A nanobody aimed at this site on the CobE/GbiG C-terminal domain-containing protein of Acetobacter estunensis has to meet two chemical demands at once. Aliphatic side chains on a strand and the nearby loops offer surface to bury, but among them lie backbone groups and polar side chains that need either water or a hydrogen-bonding partner. Nothing here was measured: both the structures and the effects on binding are a model's predictions.

Target sequence: MVRGEGDGRMIVAGIGCRPGISADNVVELVAQMQQQAGVSANVLAIPAFRQEEPGLAEAAERLSLPVRVLDLEILRSRQGECVSVSDAARKAHGLASVAEACALAGAGKGSILLAPREKGRDVTCALAKRLVRTGDES

Starting nanobody: QVQLVETGGGLVQAGGSLRLSCATSGFTSNIYSMGWYRQAPGKERELVASIIREVIILYADSVKGRFTISRDNAKNTISLEMNSLKPDDTAVYYCNIIPRGGDGKQNWGQGTQVTVSS

Modelled complex:
Amino acid sequence: MVRGEGDGRMIVAGIGCRPGISADNVVELVAQMQQQAGVSANVLAIPAFRQEEPGLAEAAERLSLPVRVLDLEILRSRQGECVSVSDAARKAHGLASVAEACALAGAGKGSILLAPREKGRDVTCALAKRLVRTGDES
Amino acid sequence: QVQLVETGGGLVQAGGSLRLSCATSGFTSNIYSMGWYRQAPGKERELVASIIREVIILYADSVKGRFTISRDNAKNTISLEMNSLKPDDTAVYYCNIIPRGGDGKQNWGQGTQVTVSS
């Protein structure tokens, strides 16, 4: 029986990026985000429209993170929970932030942002945490 | 302009208590989260406690049961009551706010030093 302890600690790094993104840029930004937020990510969440980027696959390997691929429609369903506003992402994809939507969607329904979108070289990243309702109210 | 000012740090003996306050100003939009982080020398900054969407309270496992975060919206302050302090709690404590609908940037104070002697 799988206990819910792991669920209460799930941290998802959500990624937005330009085509041709290098793995170095992704790894650097994720490490920076983890350092500044004081957490380690457990999952790398990426948008389906970037799922074939070799740089993202390589970054996930170097970070030892499983990849969660999120369809655009799912990302749009989390738009109201994003805290950053990008006119370009909104016009192109109907998203306030690709990175924040990926983090929230990757962490699941009812998740919250721990770190809003930050920009690296050709990459953006946000961190989200899955909430565990039972027994966690303080 | 957004400003966060931490106060209440200092030197305290192990087992003692301390209360941190963070005065906030310049916010005109909804606040997504507010909280406390800490960074000890040579260590990564870590989340200590936060209030998200006004009702969700998170604590780091290492402080659960000893620390209490609270807010006073009328005074625009957030506080961290720290009890049963241990030397491992020694760090610079930072206040943090994430507003909604802006550029998404987190807002940090300059920090206040807490030193717990054994």

Numbering is sequential along each chain and follows no antibody scheme. In the starting model, binder Y32 in CDR1 lay against target V83 and L113, while CDR2 covered target I112, K129 and L131. CDR3 touched target P116 and paired its backbone with that of target V83 and V85. Each candidate carried binder mutations made in the parent sequence, meaning the best design up to that point.

## Candidate 1: V55D, L58F and G102Y

In CDR2, V55D replaced a residue with no steady contact, and L58F one that touched target K129. In CDR3, G102Y replaced a glycine whose backbone bonded to target V85. The candidate was predicted to outperform the starting design and became the parent sequence.

Binder F58 reached target V39 and L114 as well as K129. Binder Y102 covered target V83, S84 and P116 and added a backbone bond to V83, while D55 found no steady partner. The pose shifted, bringing the framework against target Q36. The new rings plausibly buried more nonpolar surface, though no mutation can take the credit alone.

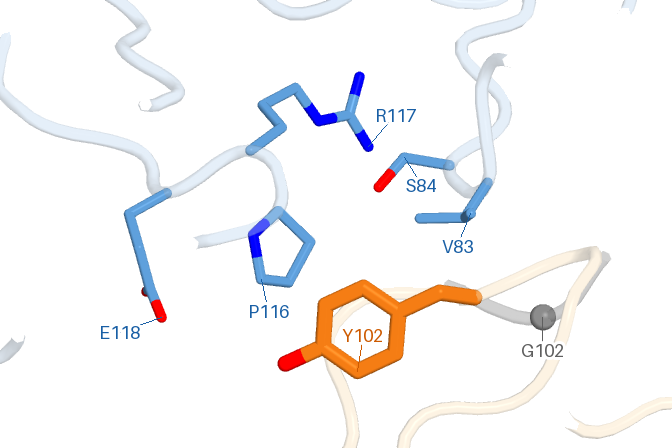
G102Y beside target V83, S84 and P116, with the old residue in gray, the new side chain in orange and target residues in blue. Only one of the repeated predictions is pictured each time, with dashes for its possible hydrogen bonds; only those that persist from model to model count as bonds in the text.

## Candidate 2: Y32A, I56L and F58R

Y32A removed a tyrosine that lay on target V83 and L113 and hydrogen-bonded to the L113 backbone. I56L altered the contact with target L131, and F58R that with target V39, L114 and K129. Predicted affinity stood far below that of the parent sequence, and no reliable pose emerged. Losing both rings and bringing a positive charge near a target lysine could each have contributed.

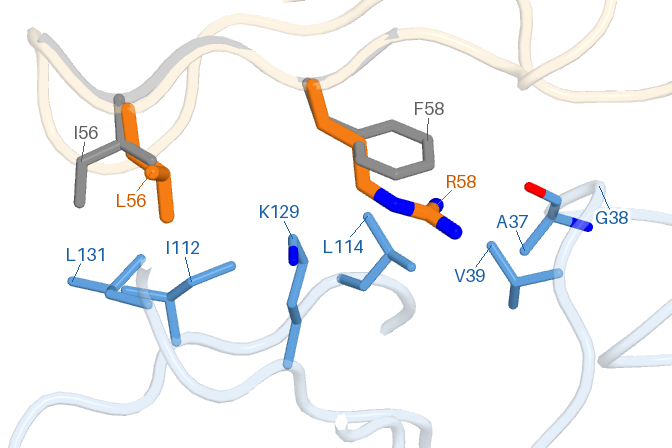
F58R and I56L, laid onto the parent's pose, near target V39, L114, K129 and L131.

## Candidate 3: I98Y

I98Y enlarged a CDR3 side chain that rested on target P116. In the model, the binder held on far more loosely than the parent sequence and could not be placed with confidence. The ring may have been hard to accommodate in this particular sequence, but there were no contacts to confirm that.

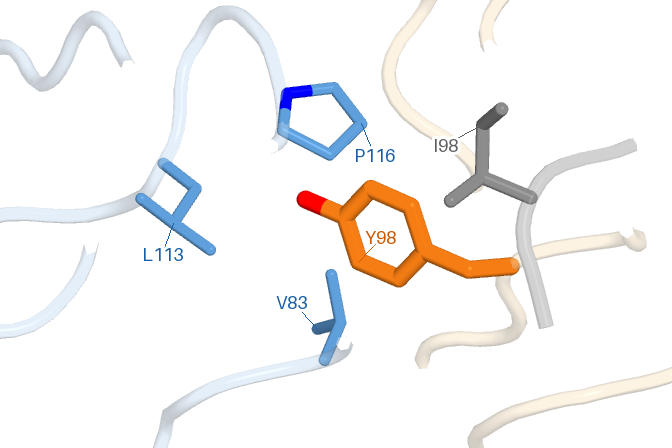
I98Y with target V83, L113 and P116.

## Candidate 4: G104A

G104A added a methyl group to a CDR3 position with no lasting target contact. The binder was expected to bind more loosely than the parent sequence.

The alanine did reach target V83 and P116, but the pose moved. Binder E44 lost its hydrogen bond to target Q36, binder R53 its packing against target I112, and binder Y102 its backbone bond to target V83. In this background, the new contact apparently cost more than it returned.

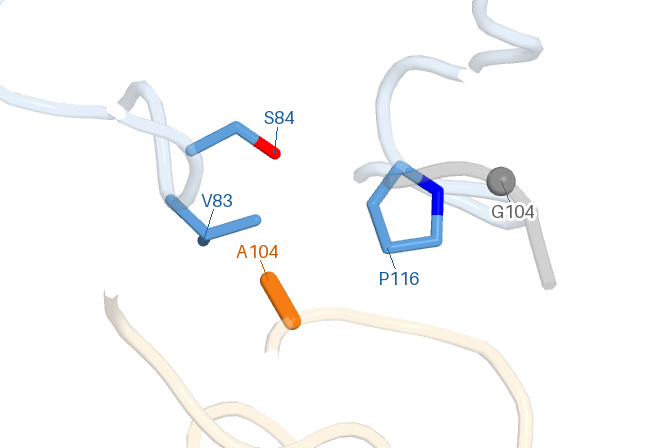
G104A near target V83, S84 and P116, with the old binder laid onto the new pose.

## Candidate 5: I52M

I52M exchanged a branched CDR2 side chain, seated against target I112, for a longer and more flexible one. The prediction was for much worse binding than with the parent sequence, without a dependable pose. Since both residues are hydrophobic, shape probably mattered here.

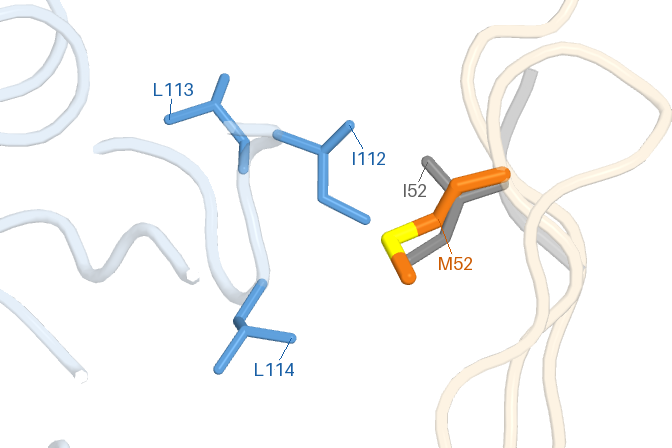
I52M beside target I112, L113 and L114.

## Candidate 6: Y32L, I52V, F58L and G101A

Y32L, I52V and F58L trimmed the side chains covering target V83 and the strand from I112 to L114. G101A changed a glycine whose backbone bonded to target V83. Computed binding was far worse than that of the parent sequence, and the complex was poorly defined. Hydrophobic character alone did not seem to suffice, although the individual effects could not be separated.

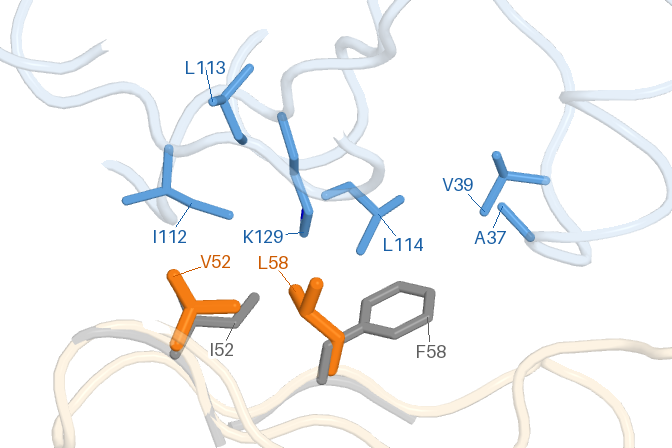
F58L and I52V, laid onto the parent's pose, near target V39, I112, L114 and K129.

## Candidate 7: Y102S

Y102S kept a hydroxyl but removed the ring lying across target V83, S84 and P116. This binder underperformed the parent sequence in the prediction. Serine only grazed target V83, which suggests that the tyrosine's bulk was useful and that a small polar group could not replace it.

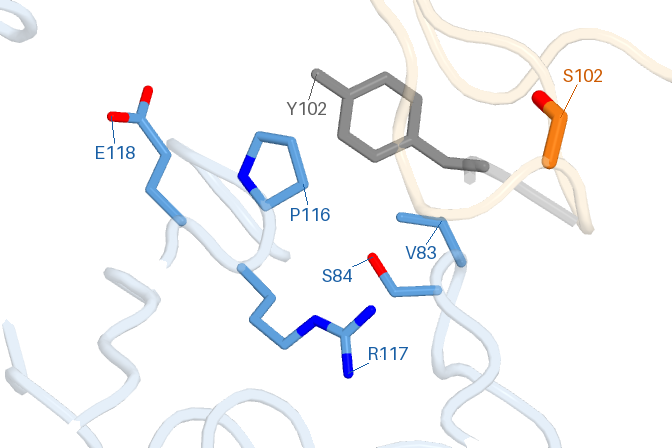
Y102S with target V83, S84 and P116.

## Candidate 8: F58Y

F58Y added a hydroxyl to the ring touching target V39, L114 and K129. Modelled affinity rose above that of the parent sequence, and the mutation was carried forward.

The tyrosine kept target L114 and K129 but left V39. Binder E44 gained contact with target Q35, while packing on target Q36 by binder E46 and on target I112 by binder R53 was lost, as was the backbone bond from binder Y102 to target V85. A hydroxyl may suit a position beside a lysine, but these mixed changes did not clearly explain the gain.

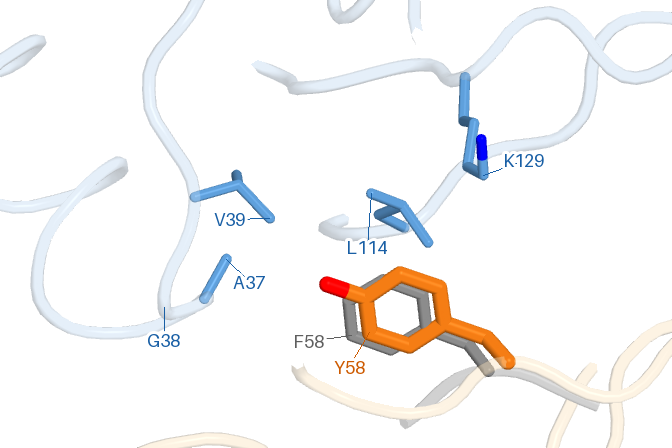
F58Y among target V39, L114 and K129.

## Candidate 9: I56E

I56E put a carboxylate where isoleucine had leaned on target L131. The binder was predicted to grip far more loosely than the new parent sequence, and its placement was uncertain. Giving up a nonpolar contact, with no other mutation to compensate, is a plausible cause.

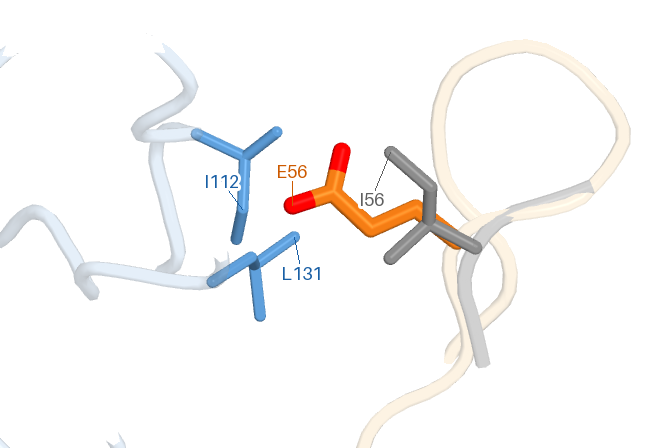
I56E, laid onto the parent's pose, beside target I112 and L131.

## Candidate 10: Y32I, I98T and Y102I

Y32I and Y102I removed the rings around target V83, along with the tyrosine's bond to the target L113 backbone, and I98T made a partner of target P116 smaller and more polar. Much looser binding than that of the parent sequence was expected. No trustworthy pose was found, perhaps because so much of the cover over target V83 and P116 changed together.

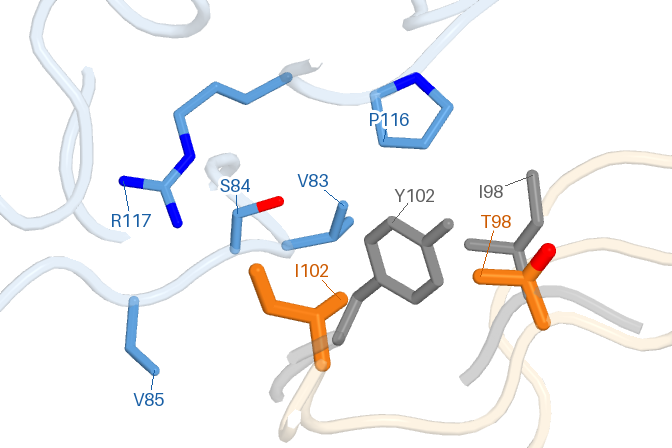
Y102I and I98T, laid onto the parent's pose, near target V83, S84 and P116.

## Candidate 11: Y32D, R100V, G101E and Y102M

Y32D, R100V, G101E and Y102M all changed neighbours of target V83: the tyrosines had pressed against it, the arginine had brushed it and the glycine had bonded to its backbone. With these mutations, the model had the nanobody binding far worse than the parent sequence, in no settled orientation. Placing carboxylates around a valine would probably carry a heavy desolvation cost.

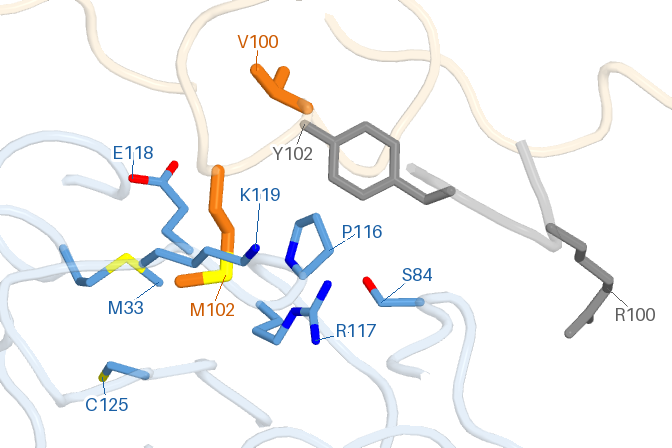
Y102M and R100V, laid onto the parent's pose, with target S84, P116, R117 and E118.

## Candidate 12: Y32W

Y32W put a larger aromatic in place of the tyrosine that touched target V83 and L113 and bonded to the latter's backbone. Predicted binding was far poorer than that of the parent sequence, with no convincing pose. This single mutation suggests that the site needed tyrosine's dimensions, its hydrogen bond or both.

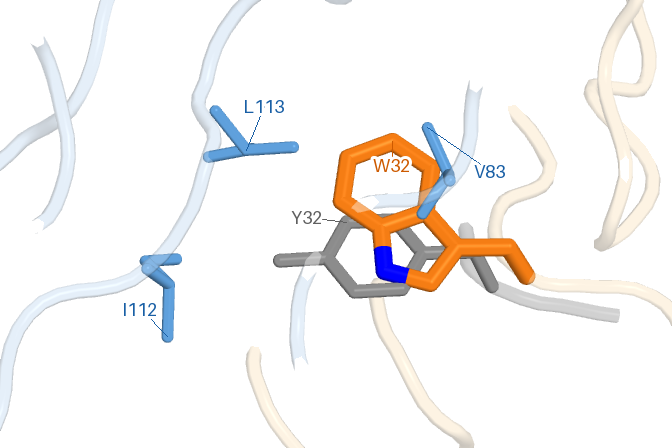
Y32W against target V83, I112 and L113.

## Candidate 13: Y32V, R53N and I98M

Y32V shortened the partner of target V83 and L113, R53N replaced an arginine that skimmed target S111 and I112, and I98M changed the contact with target P116. The candidate was computed to underperform the parent sequence by a wide margin and gave no usable pose. Loss of the tyrosine could have been enough, but it was not isolated here.

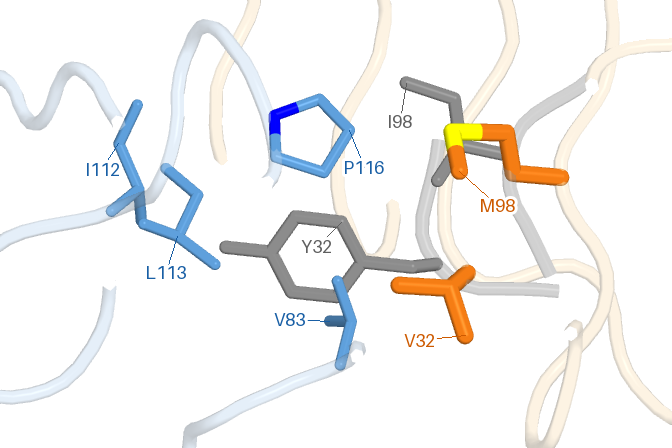
Y32V and I98M, laid onto the parent's pose, near target V83, L113 and P116.

## Candidate 14: Y32E, I52P, Y58F and Y102I

Y32E and Y102I replaced the rings on target V83, I52P changed the partner of target I112, and Y58F removed the hydroxyl near target L114 and K129. Predicted affinity fell far below that of the parent sequence, leaving the binding geometry unresolved. Besides the lost rings, proline may have distorted the CDR2 backbone.

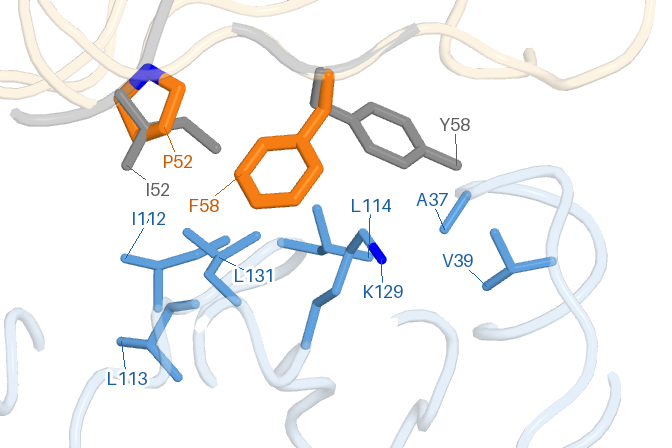
Y58F and I52P, laid onto the parent's pose, beside target I112, L114 and K129.

## Candidate 15: R100L

R100L made a CDR3 residue hydrophobic where it had only glanced off target V83. The modelled binder held on more loosely than the parent sequence. Leucine actually made firmer contact with that valine, so the contacts did not explain the loss. Arginine may simply be better suited to a partly exposed position.

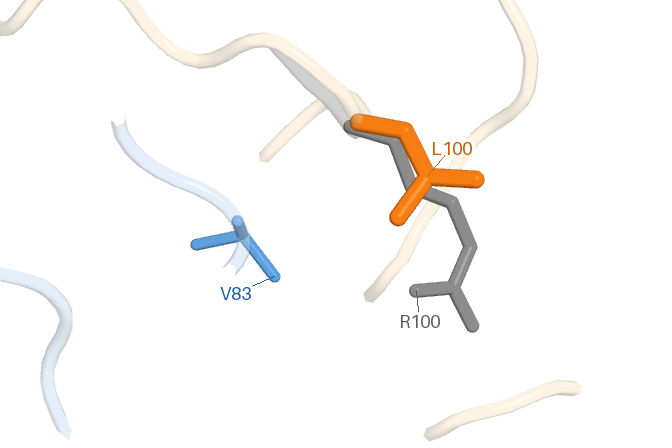
R100L next to target V83.

## Candidate 16: I98Y

I98Y again replaced the isoleucine on target P116, this time in a binder carrying Y58. It was expected to bind about as well as the parent sequence, which was retained.

The ring kept the contact with target P116, binder L47 reached target L114, and binder Y102 regained its backbone bond to target V85. Only the hydroxyl at binder position 58 distinguished this sequence from candidate 3, so the predicted effect of I98Y depended strongly on its background.

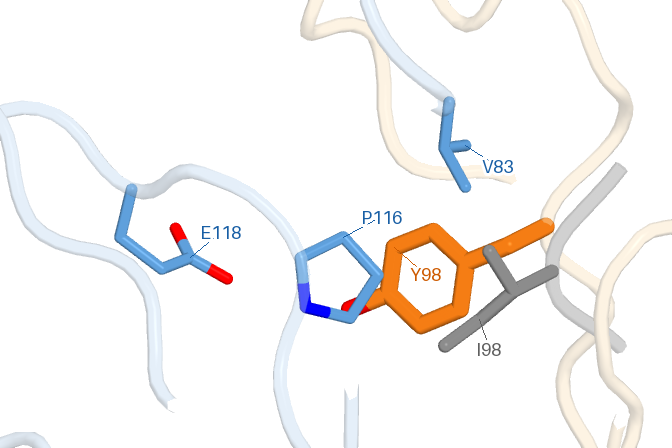
I98Y with target V83, P116 and E118.

## Candidate 17: I56D, Y58L, P99L and Y102G

I56D and Y58L changed the CDR2 contacts with target L131, L114 and K129. P99L replaced a proline in slight contact with target V83, and Y102G removed the ring over target V83 and P116. The model indicated far worse binding than for the parent sequence and offered no firm pose. Reduced packing and a more flexible CDR3 are both reasonable suspects.

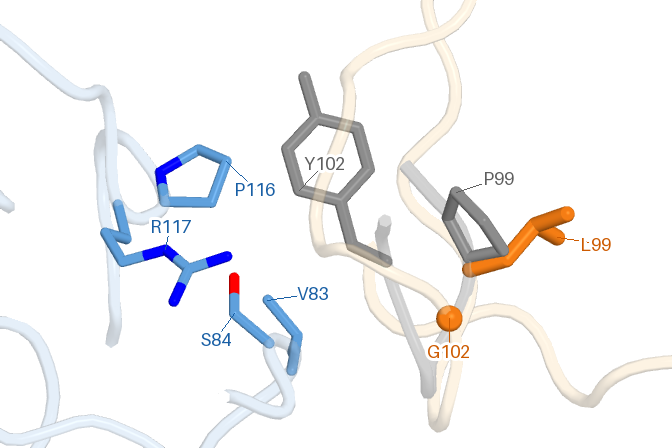
Y102G and P99L near target V83, S84 and P116.

## Candidate 18: I56E, Y58F, I98Y and G104A

I56E changed the partner of target L131, Y58F that of target L114 and K129, and I98Y that of target P116, while G104A replaced a glycine without a steady contact. Predicted binding was better than that of the parent sequence, and all four mutations were kept.

Binder Y98 now lay on target V83 and P116 and hydrogen-bonded to the R117 backbone, and binder A104 met target S84. Binder Y102 gave up target V83 and P116, while binder Y32 extended to that proline. In CDR2, E56 hardly reached target L131, F58 and I52 shared target L114, and R53 settled against target I112.

Taken singly, none of these residues had improved on the one it replaced. Together they apparently allowed a repacking in which Y98 took over the patch that Y102 had covered.

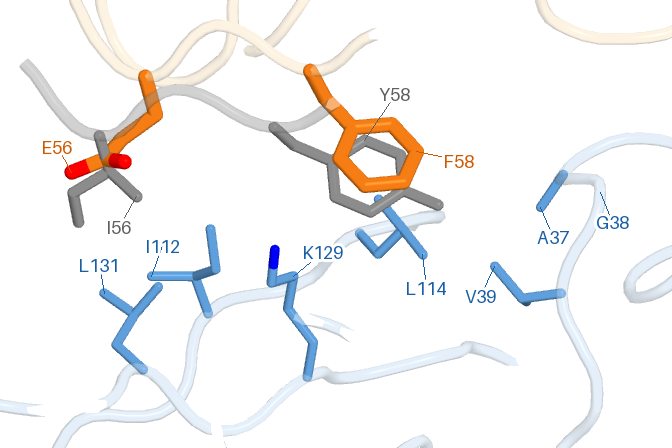
Y58F and I56E with target I112, L114, K129 and L131.

## The resulting design

Candidate 18 was the best overall, with predicted binding far better than that of the start, although its modelled interface was only moderately confident.

Final sequence: QVQLVETGGGLVQAGGSLRLSCATSGFTSNIYSMGWYRQAPGKERELVASIIREDEIFYADSVKGRFTISRDNAKNTISLEMNSLKPDDTAVYYCNIYPRGYDAKQNWGQGTQVTVSS

It differed from the start by V55D, I56E, L58F, I98Y, G102Y and G104A. Binder Y102 now rested on target V85 and hydrogen-bonded to R90, and binder Q106 bonded to target E118. Framework residues E44 and L47 engaged the target helix from Q35 to A37.

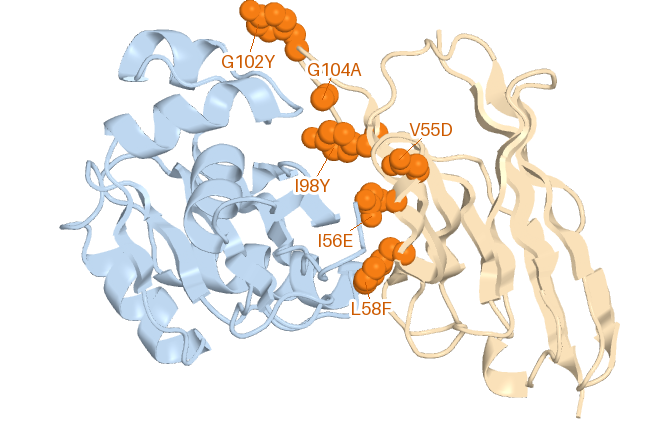
The whole final complex, with the target in pale blue, the binder in pale orange and side chains that differ from the start as orange spheres.

## What this target wants

The predictions favored aromatic cover over target V83 and P116, supported by hydrogen bonds to the nearby backbone. Tyrosine at binder position 32 provided both, and every candidate that replaced it fared far worse, though only tryptophan was tested alone. Tyrosine was also favored at binder position 102 and, in suitable company, at 98. Binder G101 paired with the backbone of target V83 and V85 in the best design.

Along target I112 to L114, the predictions favored isoleucine at binder position 52 and an aromatic ring at 58, with the choice of tyrosine or phenylalanine left to context. They argued against methionine at 52, leucine at 100, serine at 102 and stripping several rings at once. Glutamate at 56 and alanine at 104 were unfavorable alone yet belonged to the best combination, so such mutations are best judged together with the rest of the interface.